# Fitting a nanobody to the B5 domain of phenylalanine–tRNA ligase

How can a binder cover nonpolar side chains that lie among charged ones? Burying hydrocarbon is generally favorable, but taking water away from a charge is costly unless a partner replaces it. This largely helical site poses that problem on the B5 domain of the phenylalanine–tRNA ligase beta subunit from Sulfurimonas denitrificans.

Target sequence: HEDKIISLNKKEIDEIVGANIDKAKITKILKNLGFDTTKSLADNFVIIVPKFRHDIVNKQDIVEEIVRLVGIDNIPS

Starting binder, a nanobody (VHH) of 119 residues: QVQLVETGGGLVQPGGSLRLSCAASGFTFYVYEMGWARQVPGKGLEWVSRISVLGTTKYQDSVKGRFTISRDNAKSTVYLQMNSLKPEDTAVYYCAKRYFYGDDLEWLWGQGTQVTVSS

Here is the predicted structure of the unmutated complex.
Amino acid sequence: HEDKIISLNKKEIDEIVGANIDKAKITKILKNLGFDTTKSLADNFVIIVPKFRHDIVNKQDIVEEIVRLVGIDNIPS
Amino acid sequence: QVQLVETGGGLVQPGGSLRLSCAASGFTFYVYEMGWARQVPGKGLEWVSRISVLGTTKYQDSVKGRFTISRDNAKSTVYLQMNSLKPEDTAVYYCAKRYFYGDDLEWLWGQGTQVTVSS
């Protein structure tokens, strides 16, 4: 398997979430989930997907992971 | 299979109220930004309101103070409460879901519901 690489801009995350999310917080979330973000530059995340994460196919999947963790205590009921 | 089904449209007099509902299925509702747009005769498609994952709302200037978007994540439903309706609010109203089409953020539209404001 070749490494799967997904790019994602912070502005896209902030729009969906509805808040300005610190870049460091997004980076920490991604690292804790096992993603390699070391090639990211400024507000552009370059995300290398671990080989065991067969469920991560595209950008939408990454966004869903981030949003779940960012918004878990703040999701309206 | 993603579905967005709008209900609650109809005929109403100026100054009246309607509440639109959008039942969503086929996706994990609570992690998506949602919204409403409308097709006004002669003006094309225009945005009405958006609601983010954390509940932050945005409104077109012409509807601020009259329309309220809300969401119920337990019911996978988006609402649009429309008060003080005017004839210029007459349109087909569409529920919308924000999603990535490749690298671009796009909107997926529902079927639409007709709202007619007339004497």

All structures and binding effects here are computed rather than measured. Numbering runs sequentially along each chain, not by an antibody scheme, and CDR1, CDR2 and CDR3 are the binder's variable loops. Each design makes one swap in the incumbent, the best binder so far.

## 1. Asp103→Trp

Problem: How does Asp103→Trp rate as a change to binding?

Solution: Very harmful, by prediction. Asp103 in CDR3 hydrogen-bonds through its backbone to target Lys59, whereas the variant has no reliable bound pose. Tryptophan retains that backbone, so its bulk or the loss of negative charge near the lysine may be responsible. The start remains the incumbent.

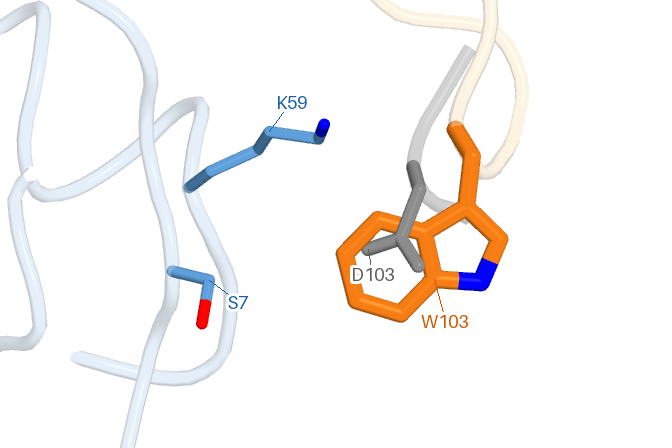
Asp103→Trp, with the old side chain in gray, the new one in orange, and target Ser7 and Lys59 in blue. Dashes in these pictures mark polar contacts in a single prediction; some don't hold up in repeat predictions, and the text doesn't count them.

## 2. Arg98→Tyr

Problem: Is binding impaired by Arg98→Tyr?

Solution: Yes, severe impairment is predicted. Arg98 in CDR3 forms a salt bridge with target Glu15. Neutral tyrosine cannot replace that charge pairing, which may be why the variant cannot be placed with confidence. The swap is dropped.

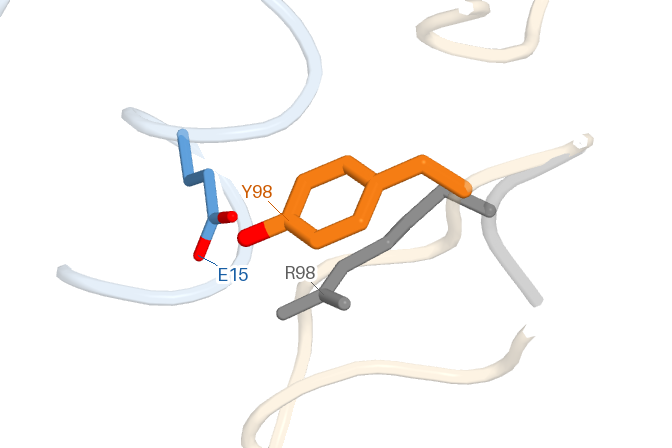
Arg98→Tyr, laid onto the incumbent's pose beside target Glu15.

## 3. Ser52→Ala

Problem: Does the Ser52→Ala variant hold the target as well as before?

Solution: Yes, and it is predicted to hold better. Ser52 in CDR2 hydrogen-bonds to the backbone of target Val17, while alanine only grazes target Glu15 through Gly18. Binder Tyr30 also stops packing against target Ile75. These losses do not explain the gain, though the hydroxyl may cost more to bury than its bond repays. This design becomes the incumbent.

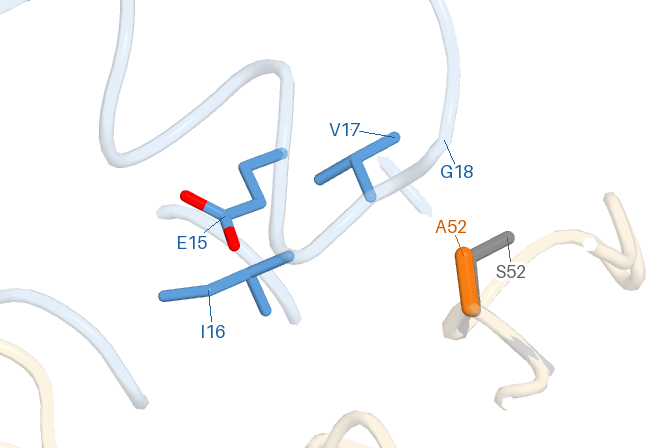
Ser52→Ala with target Glu15, Ile16, Val17 and Gly18.

## 4. Val53→Ile

Problem: Suppose Val53→Ile is introduced. What happens to binding?

Solution: Predicted binding falls sharply. Val53 in CDR2 nestles against target Ile16, Val17 and Val67, and its backbone hydrogen-bonds to that of Ile16. Isoleucine yields no trustworthy pose, suggesting that this spot has little room for an extra carbon. Valine stays.

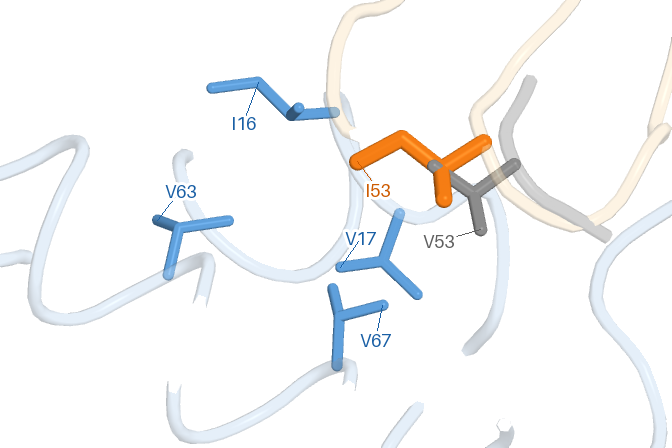
Val53→Ile with target Ile16, Val17, Val63 and Val67.

## 5. Tyr30→Arg

Problem: Predict the effect of Tyr30→Arg on complex formation.

Solution: Complex formation is predicted to be strongly disfavored. In the incumbent, Tyr30 in CDR1 hydrogen-bonds to target Arg68. The swap puts a positive charge near that arginine instead, probably turning attraction into repulsion. Tyrosine is kept.

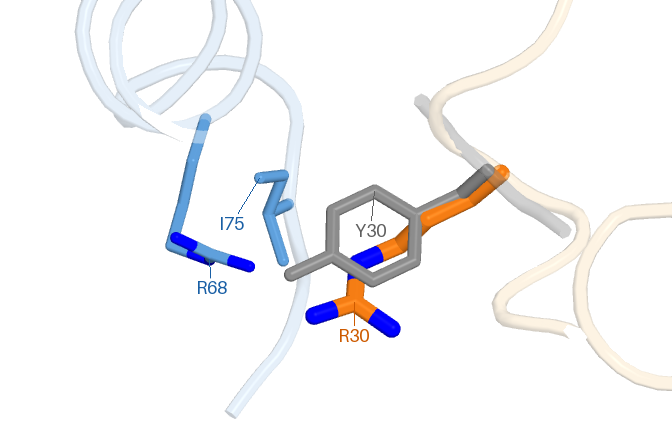
Tyr30→Arg with target Arg68 and Ile75.

## 6. Val53→Leu

Problem: Rate Val53→Leu for its effect on binding.

Solution: It is expected to be very harmful. Valine's fit against target Ile16, Val17 and Val67 gives way to an uncertain pose. Leucine and isoleucine branch differently but are both larger than valine, which points to size as the difficulty. The incumbent stands.

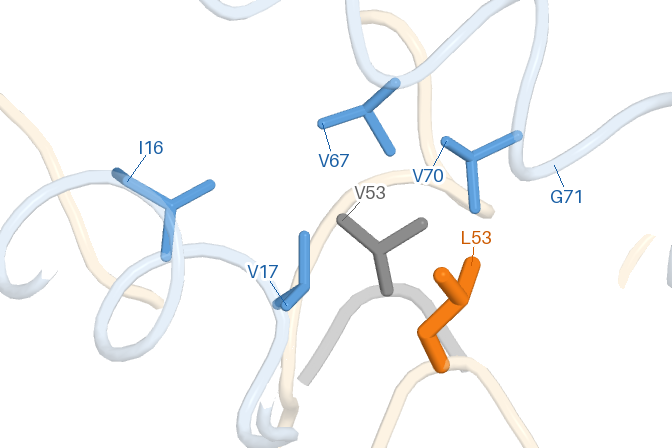
Val53→Leu with target Ile16, Val17, Val67 and Val70.

## 7. Glu33→Asp

Problem: Does Glu33→Asp impair binding?

Solution: Yes, greatly, according to the prediction. Glu33 in CDR1 lies close to the like charge of target Glu15. Aspartate keeps that charge on a shorter side chain, and no dependable pose emerges. The contacts do not explain why it fares so much worse. The swap is discarded.

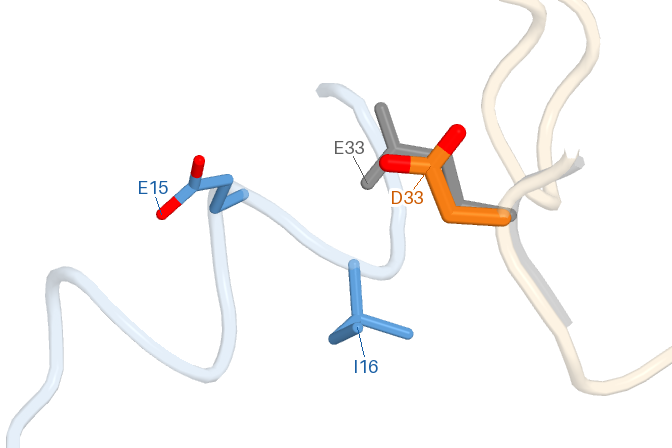
Glu33→Asp with target Glu15 and Ile16.

## 8. Phe100→Lys

Problem: Does the binder hold on as well after Phe100→Lys?

Solution: No, its modelled hold is far weaker. Phe100 in CDR3 rests against target Glu12, Ile16, Lys59 and Val63, with a hydrogen bond from its backbone to target Gln60. The variant has no convincing placement, plausibly because a flexible, charged chain cannot replace a broad nonpolar ring. Phenylalanine stays.

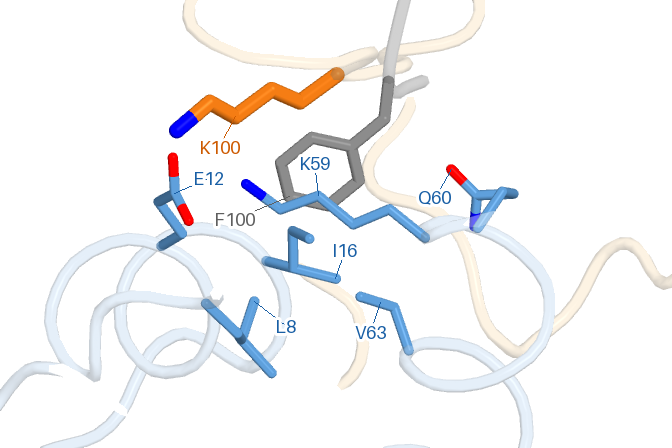
Phe100→Lys, laid onto the incumbent's pose with target Glu12, Ile16, Lys59 and Val63.

## 9. Phe100→His

Problem: If Phe100→His is introduced, what happens to binding?

Solution: Computed binding drops steeply. Phenylalanine's packing around target Ile16 and Val63 is again exchanged for an unreliable pose. Histidine is aromatic but smaller and more polar, so both swaps here suggest a need for hydrophobic surface. The incumbent is unchanged.

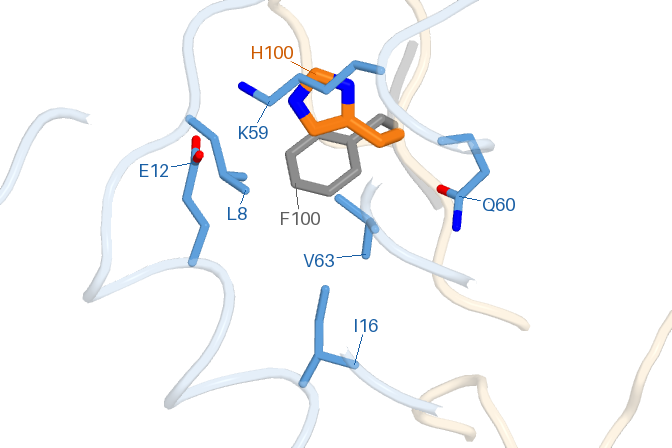
Phe100→His, laid onto the incumbent's pose with target Leu8, Ile16, Gln60 and Val63.

## 10. Leu54→Phe

Problem: Predict how Leu54→Phe affects complex formation.

Solution: The complex is predicted to be much less favorable. Leu54 in CDR2 lies against target Val17 and Asn74 and shares a backbone-to-backbone hydrogen bond with Val17. With phenylalanine the binder's position is uncertain, perhaps because a rigid ring cannot reproduce leucine's fit. Leucine is retained.

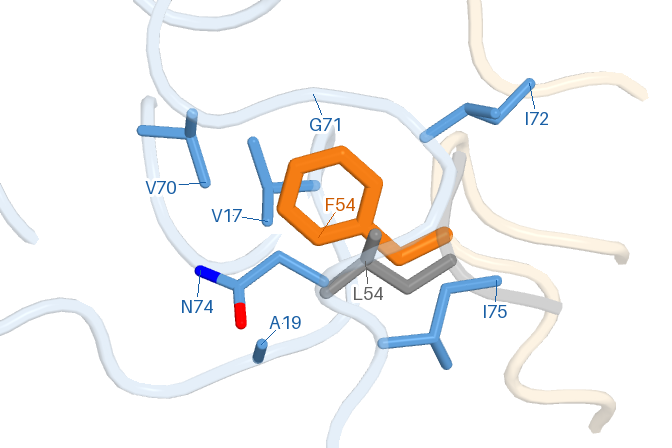
Leu54→Phe with target Val17, Ala19, Asn74 and Ile75.

## 11. Leu54→Tyr

Problem: How would you rate Leu54→Tyr for binding?

Solution: Very harmful, the prediction says. Where leucine meets target Val17 and Asn74, tyrosine gives no credible arrangement. Adding a hydroxyl does not rescue the ring, consistent with a mismatch in shape. The swap is not carried forward.

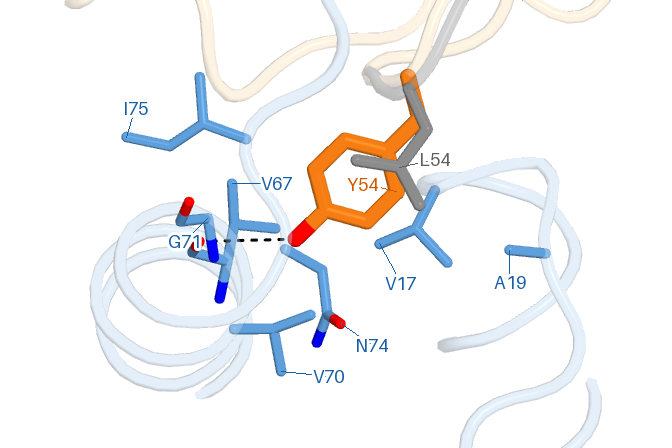
Leu54→Tyr with target Val17, Val67, Asn74 and Ile75.

## 12. Val31→Leu

Problem: Is binding impaired by Val31→Leu?

Solution: Not at all; it is predicted to improve. At this CDR1 position, both residues pack against target Glu64, Val67 and Arg68. The partners are unchanged, but leucine's longer reach may better cover the target's valine and the hydrocarbon stems of its charged neighbors. This design becomes the incumbent.

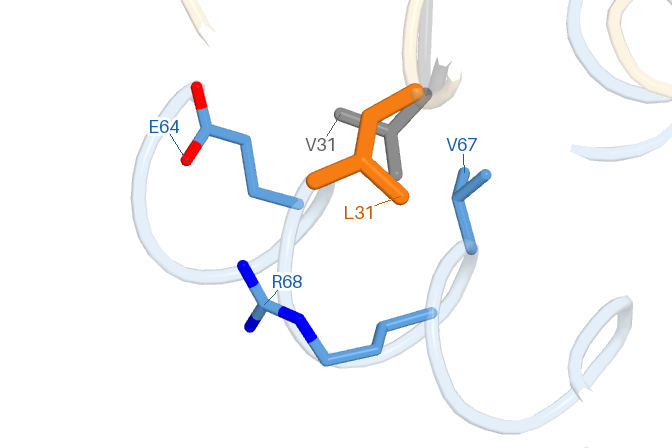
Val31→Leu with target Glu64, Val67 and Arg68.

## 13. Tyr99→Phe

Problem: Does the Tyr99→Phe variant hold the target as well as before?

Solution: Yes, its predicted hold is about the same. Either ring at this CDR3 position only brushes target Gln60, so the hydroxyl appears to contribute little. The incumbent keeps Tyr99.

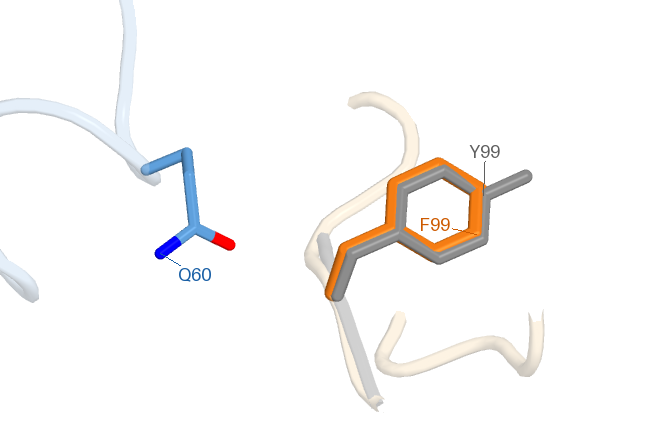
Tyr99→Phe with target Gln60.

## 14. Glu33→Leu

Problem: Suppose Glu33→Leu is introduced. What happens to binding?

Solution: Predicted binding increases. In the incumbent, Glu33 makes only glancing contact with target Glu15 and Ile16. Leucine packs against both, although binder Leu105 loses its packing on Ile16. The gain plausibly comes from adding nonpolar contact while removing a negative charge near the target's glutamate. This design becomes the incumbent.

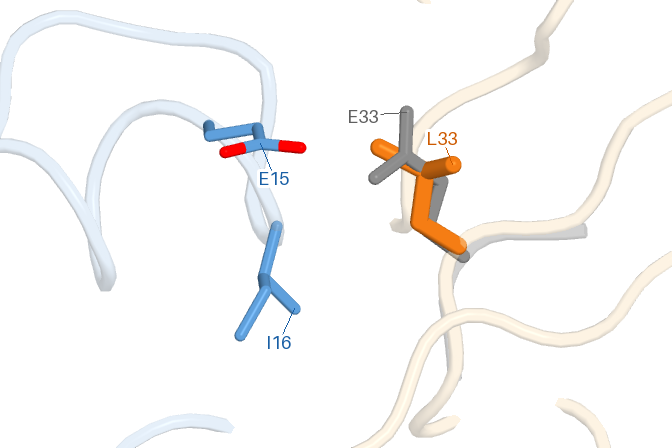
Glu33→Leu with target Glu15 and Ile16.

## 15. Leu33→His

Problem: Predict the outcome of Leu33→His for complex formation.

Solution: Formation is predicted to be heavily disfavored. Leucine sits against target Glu15 and Ile16, whereas the histidine variant cannot be reliably positioned. Merely avoiding a negative charge seems insufficient, and an aliphatic side chain probably suits this spot better than a polar ring. Leucine stays.

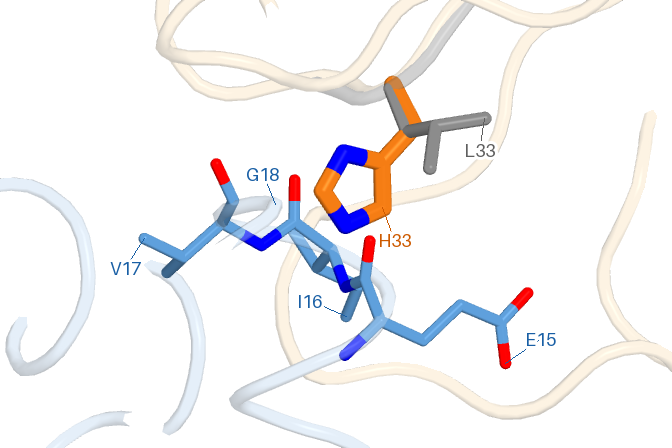
Leu33→His, laid onto the incumbent's pose with target Glu15, Ile16, Val17 and Gly18.

## 16. Leu54→Val

Problem: Rate Leu54→Val as a change to binding.

Solution: It is predicted to be very harmful. Valine packs against target Ile75, giving up leucine's contacts with target Val17 and Asn74. The backbone hydrogen bond to Val17 passes to binder Val53, suggesting that CDR2 shifts. Since larger and smaller replacements both fare poorly, leucine's particular shape seems to matter. The incumbent stands.

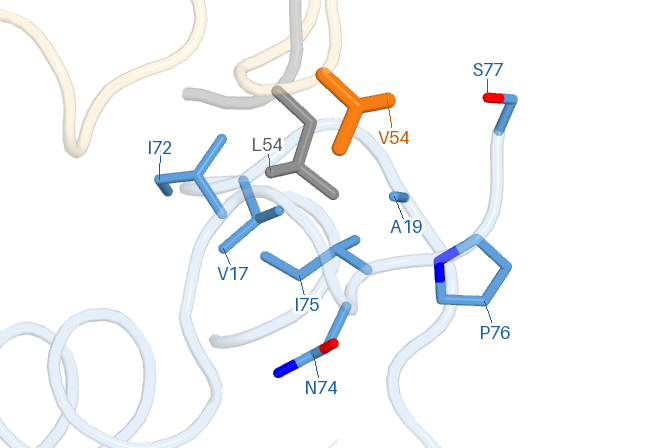
Leu54→Val with target Val17, Ala19, Asn74 and Ile75.

## What this target wants from a binder

The best design carries Val31→Leu, Glu33→Leu and Ser52→Ala. It ranks far above the start in predicted binding, and its interface is modelled with confidence.

Its sequence: QVQLVETGGGLVQPGGSLRLSCAASGFTFYLYLMGWARQVPGKGLEWVSRIAVLGTTKYQDSVKGRFTISRDNAKSTVYLQMNSLKPEDTAVYYCAKRYFYGDDLEWLWGQGTQVTVSS

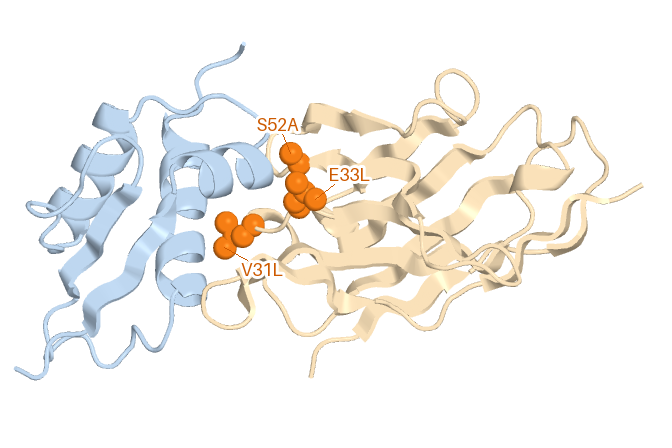
The whole final complex, with the target pale blue, the binder pale orange and the side chains that differ from the start as orange spheres.

The predictions favor closely fitted nonpolar side chains over target Ile16, Val17, Val63 and Val67. On the binder, that means leucine at 31, 33 and 54, valine at 53 and phenylalanine at 100. Alanine is preferred to serine at 52, just before the CDR2 backbone pairs with the target's.

Around this core, the favored design matches polar groups with partners. Binder Arg50 and Arg98 form salt bridges with target Glu15, and hydrogen bonds join binder Tyr32 to target Gln60 and Glu64, binder Thr56 to the backbone of target Gly18, and the backbone of binder Asp103 to target Lys59. Of these binder positions, only 98 and 103 are tested by swaps.

The predictions argue against like charges beside target Glu15 or Arg68, polar replacements at binder positions 33 and 100, tyrosine at 98 and tryptophan at 103. They also disfavor enlarging Val53 or reshaping Leu54 on the binder, where even a conservative swap carries a large predicted cost.